The target is the divalent cation tolerance protein.

Target sequence: MEQICLVTTVVDARSVADVLAASAVAGRLAAAARVSGPVDSTYWWDGRVETAQEWSVQFKTAPDRLAALVDHVRVAHPYDVPEILVATVGSGNPDYHSWVFDQTRH

Starting binder sequence: SDDSPEGRRYRRERAAEFAAEAREILALIGAAIRRVGDPDVQLEYLRQLVQFLADNKELRQELRAGEPGAEQRLERLAEEGRALARSI

In silico complex, binder last:
Amino acid sequence: MEQICLVTTVVDARSVADVLAASAVAGRLAAAARVSGPVDSTYWWDGRVETAQEWSVQFKTAPDRLAALVDHVRVAHPYDVPEILVATVGSGNPDYHSWVFDQTRH
Amino acid sequence: SDDSPEGRRYRRERAAEFAAEAREILALIGAAIRRVGDPDVQLEYLRQLVQFLADNKELRQELRAGEPGAEQRLERLAEEGRALARSI
């Protein structure tokens, strides 16, 4: 079973999350994108522990589109140092893995 | 550019204002794109919206770094984004 990639990011506005999801899927950079939130993020910033509301976006894509997807999210992301994390998935429903590959061909 | 602490604070605050304005413009453009019926036309406008966001981010970085003219270019970019929203 060929691996697929999960890519996740967070943004501070739902409208930005929606645009990242829509543009990545419409451009065949991802097969699907899920927007969830709001979530509460807690992190160190400027010497203090900060909390903020964010929206999460999870993308599913094929390995040969991964670099293009990550670059797409990075350049459009409002943060200077955006959280963009990649995980590989080596097992699951093989029909779903095939579908992800089918949707990301161009 | 003014490299004093006050100058750097000004540029950070202005960059944050441009980021907030970009979110407003994004909402306008996004709403307009959702009304487009032809999916090929939607994709083209989505690409333009992504380019607007990318340009805004790059120019905000330049503004914080004190690059001459970055503030004026951000003002022009915002005008272009609002015009895009109206043209869709």
């Amino acid at each position: 079973m060929e691996q697929i990639c999960l890519v996740t990011t967070v943004v501070d506005a739902r409208s930005v999350a929606d645009v990242l999801a829509a543009s990545a899927v419409a451009g065949r950079l991802a097969a699907a994108a899920r927007v969830s939130g709001p979530v509460d993020s807690t992190y160190w910033w400027d010497g203090r522990v900060e909390t903020a509301q964010e929206w999460s976006v999870q993308f599913k894509t094929a390995p040969d589109r991964l670099a293009a997807l990550v670059d797409h999210v990075r350049v459009a992301h409002p943060y200077d140092v955006p959280e963009i994390l990649v995980a590989t998935v080596g097992s699951g429903n093989p029909d779903y893995h095939s579908w992800v590959f089918d949707q990301t061909r161009h | 550019s003014d490299d004093s602490p006050e100058g750097r604070r000004y540029r950070r605050e202005r960059a944050a204002e441009f980021a907030a304005e970009a979110r407003e413009i994004l909402a306008l453009i996004g709403a307009a794109i959702r009304r487009v019926g032809d999916p090929d036309v939607q994709l083209e406008y989505l690409r333009q919206l992504v380019q607007f966001l990318a340009d805004n981010k790059e120019l905000r970085q330049e503004l914080r770094a004190g690059e001459p003219g970055a503030e004026q270019r951000l003002e022009r970019l915002a005008e272009e984004g609002r015009a895009l929203a109206r043209s869709i």

All structures here, and all verdicts on whether a mutation strengthens, weakens or preserves binding, are computed rather than measured.

## Trial 1: Position 30

Problem: What does leucine in place of Gly30 do in the binder's first helix?

Solution: It is predicted to be beneficial, and this variant becomes the current lead. Glycine has no lasting contact with the target, whereas leucine rests against Asp18 and Val19 on a target helix. The binder's Leu53 also picks up Val19, so better burial of that valine probably contributes.

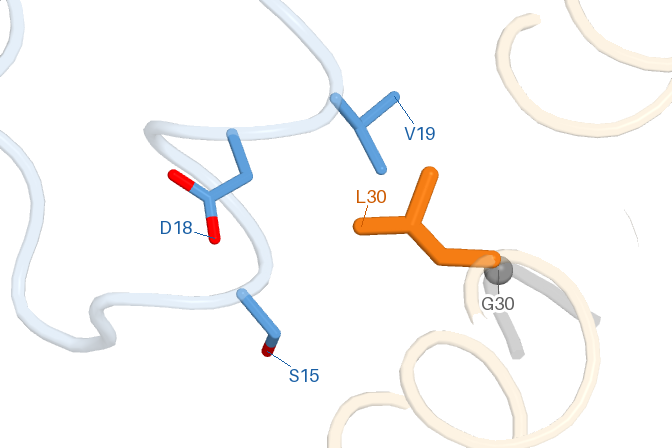
Leucine (orange) in place of Gly30 (gray), with the target's Ser15, Asp18 and Val19 in blue. The close-ups each come from a single predicted structure, whose polar contacts are dashed; the text follows the consensus of the predictions, so the two can differ.

## Trial 2: Position 60

Problem: How does the second helix respond to glycine in place of Arg60?

Solution: The mutation is predicted to be neutral, and the current lead stays. The hydrogen bond to the backbone of the target's Pro78 disappears, while the binder's Arg23 gains a backbone hydrogen bond to the target's Ser15. The lost bond may be worth little, or the new one may offset it.

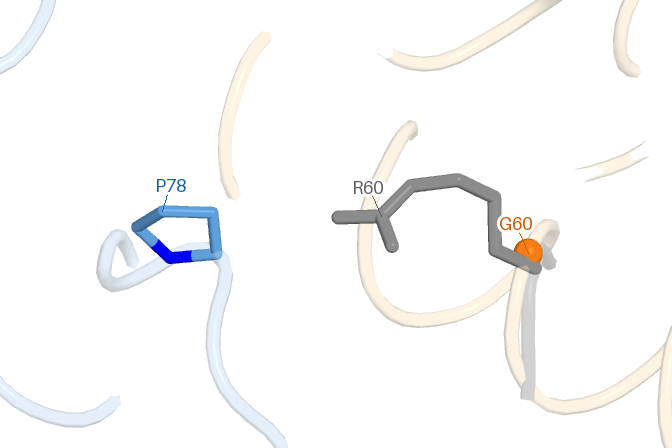
Glycine in place of Arg60, with the target's Pro78.

## Trial 3: Position 60

Problem: What about tryptophan in place of Arg60?

Solution: The calculation disfavors it. Tryptophan lies against the target's Pro78 instead of hydrogen bonding to it, and the binder's Arg23 gains the same backbone bond as before. Since glycine is tolerated, the trouble is more likely the bulky ring beside this loop than the missing arginine.

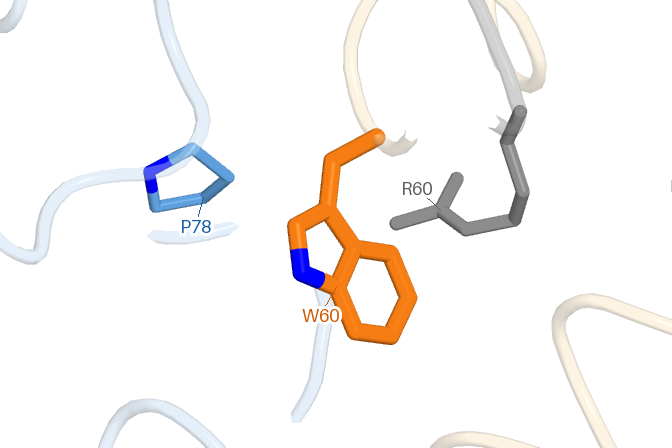
Tryptophan in place of Arg60 by the target's Pro78, with the old binder overlaid on the new pose.

## Trial 4: Position 57

Problem: What follows from glycine in place of Lys57, in the second helix?

Solution: This is predicted to be strongly deleterious. Lysine donates hydrogen bonds to the backbone of the target's Arg74, His77 and Tyr79, and leans on His77 and Pro78. A target helix gives way to a loop here, and exposed carbonyl oxygens at such a spot suit a positive amino group. Glycine keeps none of these contacts.

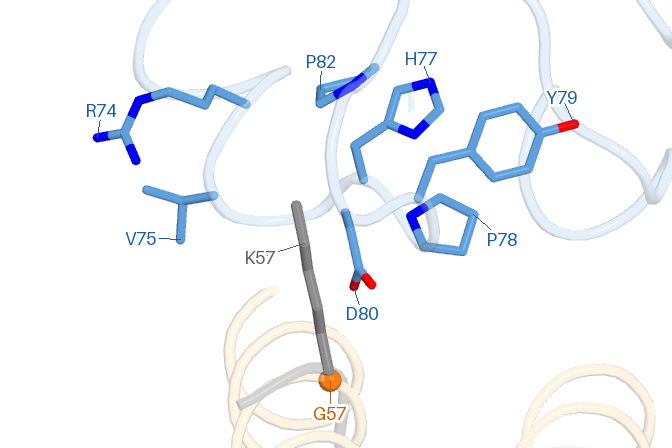
Glycine in place of Lys57, with target residues including Arg74, His77, Pro78 and Tyr79.

## Trial 5: Positions 19 and 26

Problem: How does the first helix fare with lysine in place of Ala19 and alanine in place of Leu26?

Solution: The pair is strongly favored by the calculation, and both mutations enter the current lead. Position 19, previously without a stable contact, now forms a salt bridge to the target's Asp12. The binder's Arg23 gives up its own bridge to that aspartate and gains a backbone hydrogen bond to the target's Ser15.

Where Leu26 covers the target's Ser15, Val16 and Val19, alanine only grazes Val19. Lysine may be the better partner for the aspartate, or alanine may relieve crowding, but neither mutation is tested alone.

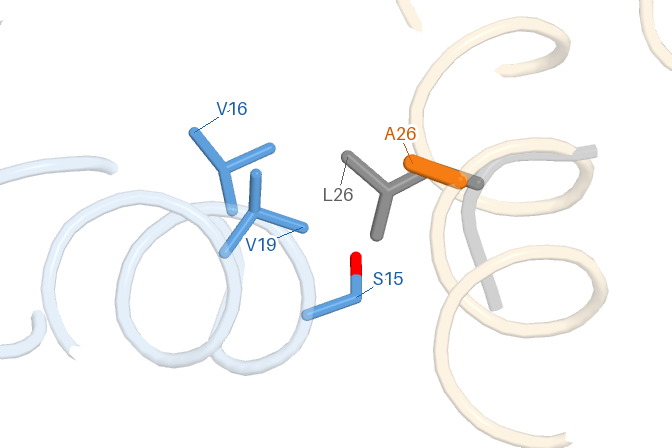
Alanine in place of Leu26, with the target's Ser15, Val16 and Val19.

## Trial 6: Position 57

Problem: What is the effect of isoleucine in place of Lys57?

Solution: The calculation strongly disfavors it. Isoleucine touches the target's Ala76, His77 and Pro78, but its side chain cannot donate lysine's hydrogen bonds. The binder's Arg60 also loses its bond to the target's Pro78, and its Gln61 and Arg64 let go of the target's Asp80. Although the binder's Arg23 regains its salt bridge, the wider losses suggest that lysine holds this stretch of helix against the loop.

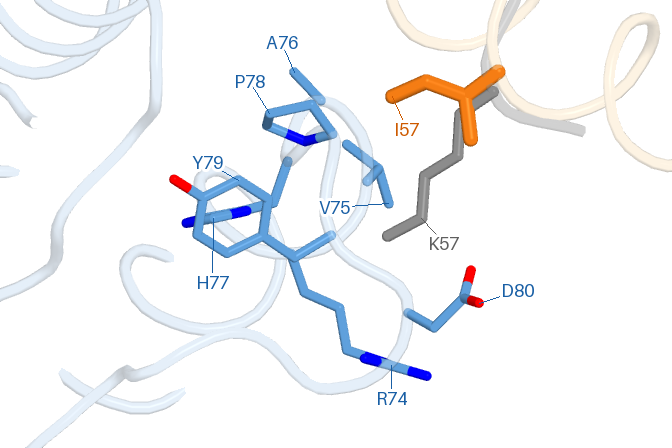
Isoleucine in place of Lys57, with the target's Arg74 through Asp80.

## Trial 7: Positions 46 and 57

Problem: What happens in the second helix with tyrosine in place of Leu46 and tryptophan in place of Lys57?

Solution: The combination is predicted to be strongly deleterious. In the current lead, Leu46 sits against the target's Ala22 and Ser23, and Lys57 bonds to the target backbone. The variant cannot be placed reliably, so its contacts are unknown. Losing lysine could be explanation enough, which leaves tyrosine's effect unresolved.

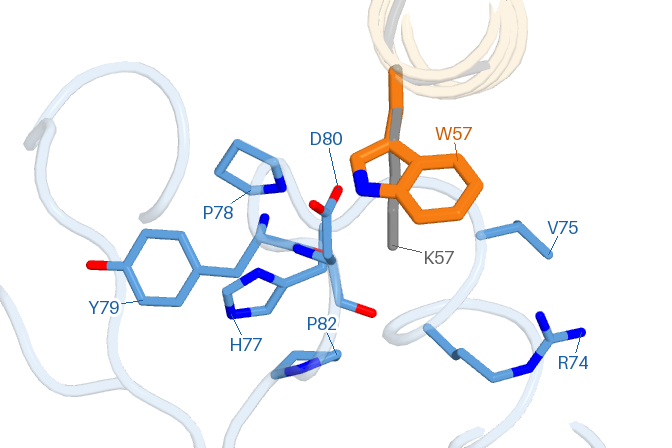
Tryptophan in place of Lys57, overlaid on the earlier design's pose near the target's Arg74, His77 and Tyr79.

## Trial 8: Position 23

Problem: How does methionine in place of Arg23, in the first helix, compare?

Solution: The prediction is neutral, so arginine stays in the current lead. Methionine keeps the contact with the target's Ala13 and the backbone bond to Ser15, and also reaches Val16 and Pro78. Meanwhile, the binder's Lys57 stops resting against the target's His77. The added nonpolar contact brings no apparent net gain.

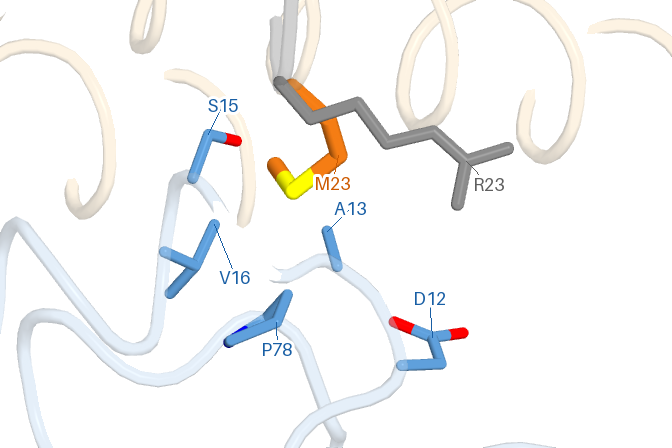
Methionine in place of Arg23, with the target's Asp12, Ala13, Ser15, Val16 and Pro78.

## Trial 9: Position 61

Problem: What does asparagine in place of Gln61 do in the second helix?

Solution: It is predicted to be deleterious. Both amides hydrogen bond to the target's Asp80, so the contacts do not explain the difference. Asparagine is one carbon shorter and might make the bond with poorer geometry.

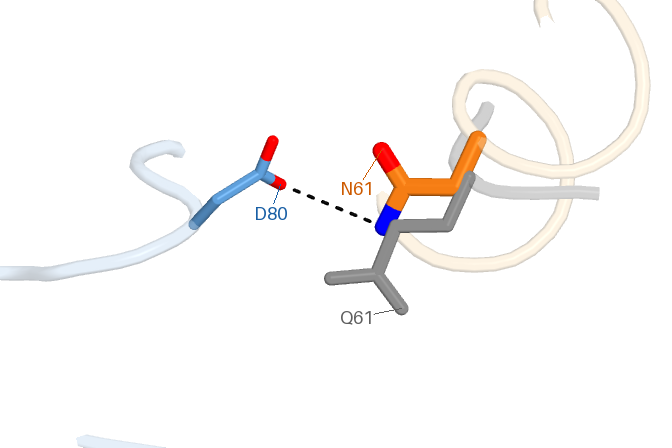
Asparagine in place of Gln61, with the target's Asp80.

## Trial 10: Position 50

Problem: How does isoleucine in place of Val50, also in the second helix, perform?

Solution: It comes out neutral in the calculation and is not carried forward. Valine meets the target's His72, and the slightly larger isoleucine extends to Ser23 and Ala76 as well. There seems to be spare room between these target helices, but little reward for filling it.

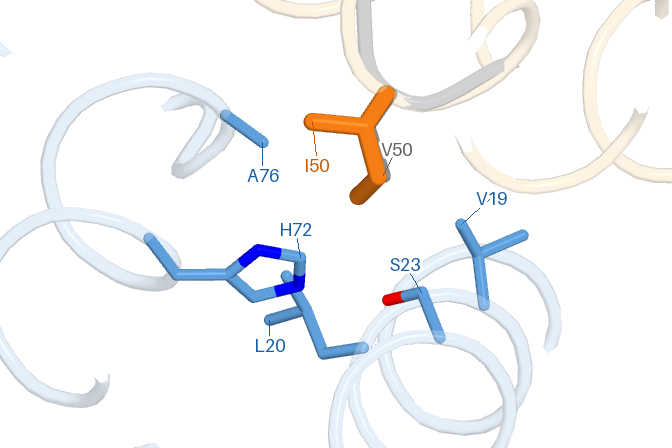
Isoleucine in place of Val50, with target residues including Ser23, His72 and Ala76.

## Trial 11: Position 57

Problem: What comes of methionine in place of Lys57?

Solution: This mutation is strongly disfavored by the calculation. No trustworthy bound arrangement emerges, so methionine's contacts cannot be described. It is long and flexible like lysine but lacks the charged tip that bonds to the target backbone. Together with glycine and isoleucine, it points to that tip as the important feature.

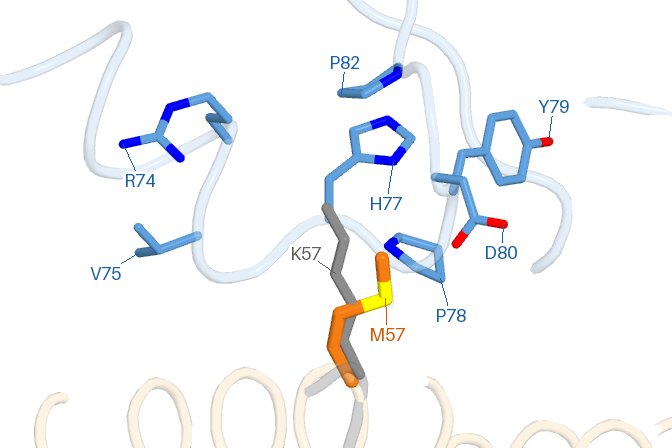
Methionine in place of Lys57, with target residues including Arg74, His77 and Tyr79.

## Trial 12: Positions 30 and 53

Problem: What if each helix changes, with valine in place of Leu30 and valine in place of Leu53?

Solution: The pair is predicted to be highly deleterious. Both leucines touch the target's Val19. In the variant the binder sits differently: Val30 keeps the target's Val19 but loses Asp18, and Val53 moves to the target's His72 and Val75. Valine's shorter reach or weaker helix preference may matter, though the loss cannot be assigned to either position.

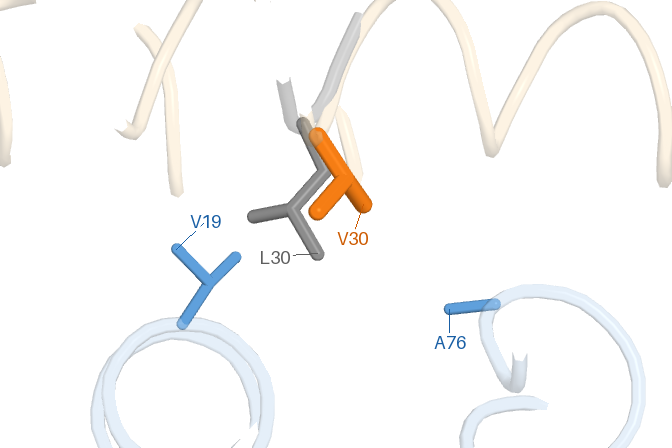
Valine in place of Leu30 with the target's Val19 and Ala76, the old binder superposed on the new pose.

## Trial 13: Position 23

Problem: What is the result of alanine in place of Arg23?

Solution: The calculation strongly favors it, and it joins the current lead. Alanine gives up the contact with the target's Ala13 but retains the backbone bond to Ser15, while the binder's Lys19 gains contact with the target's Tyr79. Since the long, uncharged methionine is neutral here, small size probably matters more than removing the charge, perhaps by giving Lys19 room to settle.

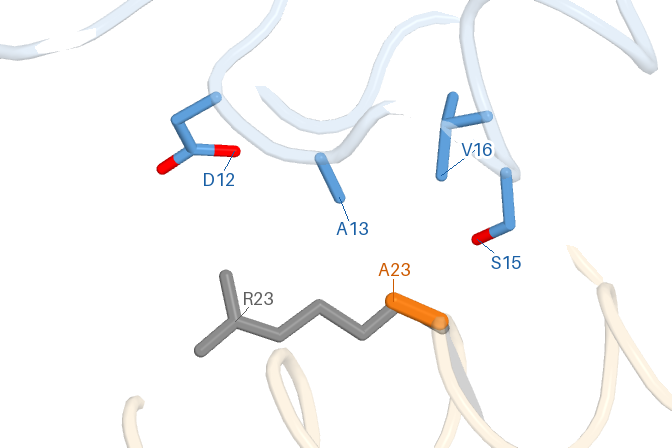
Alanine in place of Arg23, with the target's Asp12, Ala13, Ser15 and Val16.

## Trial 14: Position 50

Problem: How does the binder fare with methionine in place of Val50?

Solution: This is predicted to be neutral, leaving the current lead unchanged. Methionine reaches beyond the target's His72 to Leu20, Ser23 and Ala76, and the binder's Leu53 also meets that alanine. The cost of ordering a flexible side chain may cancel the extra contact.

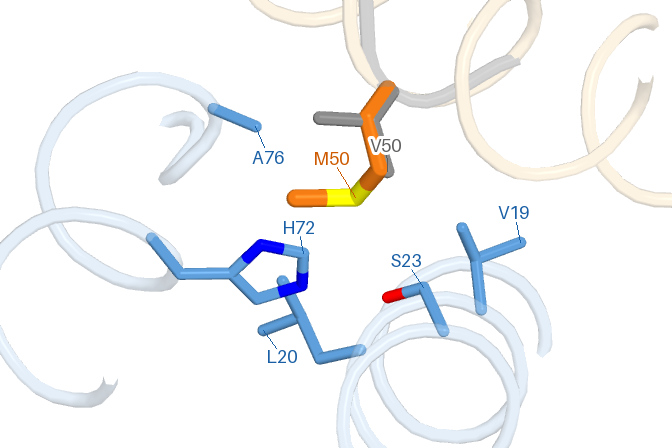
Methionine in place of Val50, with the target's Val19, Leu20, Ser23, His72 and Ala76.

## Trial 15: Positions 50 and 60

Problem: What do leucine in place of Val50 and serine in place of Arg60 do together?

Solution: They are disfavored by the calculation. Leucine keeps the target's His72 and adds Ser23, serine loses the bond to the target's Pro78, and the binder's Lys19 parts from the target's Tyr79. Each position tolerates some other mutation on its own, including loss of that same bond, so the contacts do not identify a clear cause.

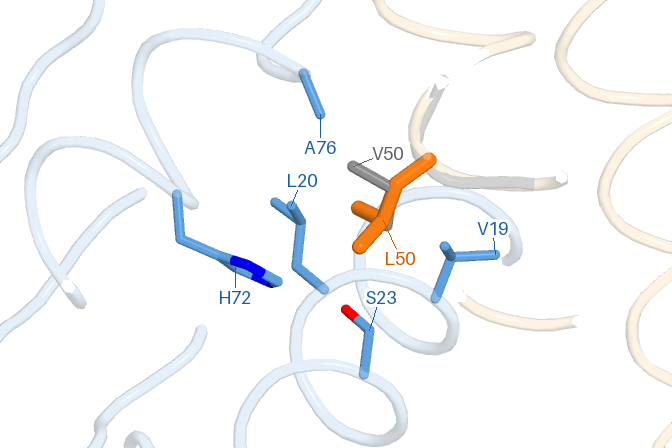
Leucine in place of Val50, with target residues including Ser23 and His72.

## Trial 16: Position 50

Problem: What about threonine in place of Val50?

Solution: The computed effect is neutral, and valine stays. Threonine has nearly the same shape and likewise rests against the target's His72, so its hydroxyl appears to be accommodated without benefit.

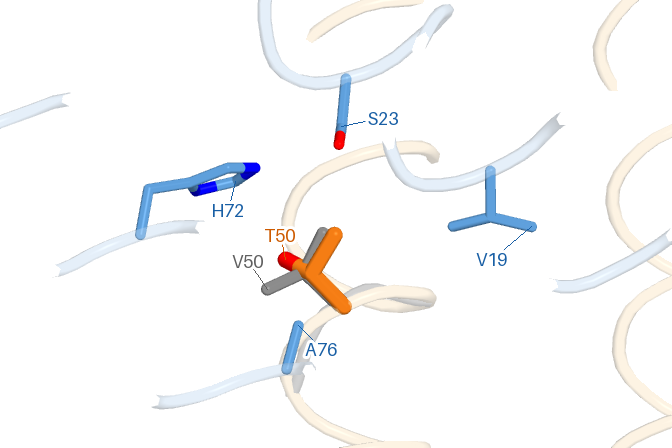
Threonine in place of Val50, with the target's Val19, Ser23, His72 and Ala76.

## The resulting design

The best design overall comes from trial 13 and is strongly favored over the start by the calculation. It carries lysine in place of Ala19, alanine in place of both Arg23 and Leu26, and leucine in place of Gly30, and its interface is predicted with confidence.

Final binder sequence: SDDSPEGRRYRRERAAEFKAEAAEIAALILAAIRRVGDPDVQLEYLRQLVQFLADNKELRQELRAGEPGAEQRLERLAEEGRALARSI

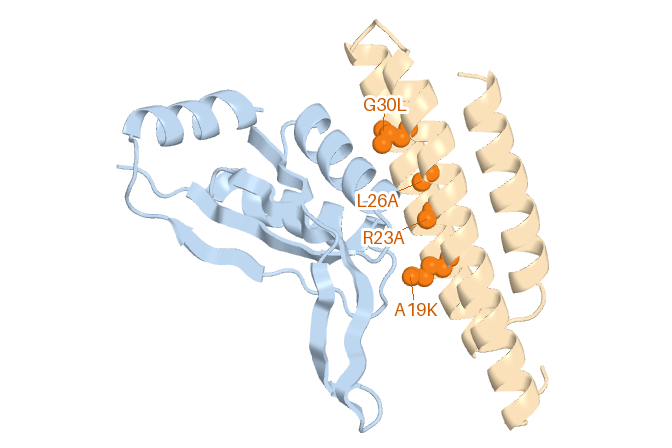
The whole final complex, with the target in pale blue, the binder in pale orange and side chains that differ from the start as orange spheres.

## What this target wants

The predictions favor lysine at binder position 57, bonded to the backbone of the target's Arg74, His77 and Tyr79. Nearby, the binder's Gln61 and Arg64 engage the target's Asp80, with glutamine preferred to asparagine.

Against the target's helices, the favored design is nonpolar. Its Leu30 and Leu53 join Leu49 around the target's Val19, and its Leu43, Leu46 and Ala54 extend the patch, though of these only position 30 is tested alone. Position 50 accepts valine, isoleucine, methionine or threonine about equally. In the first helix, the calculation prefers a small residue at 23, along with the pairing of Lys19, facing the target's Asp12, and Ala26.

The predictions argue against replacing Lys57, putting tryptophan at 60, shortening both Leu30 and Leu53 to valine, or combining leucine at 50 with serine at 60. They also give no reason to choose a side chain at 23 or 50 simply because it touches more of the target.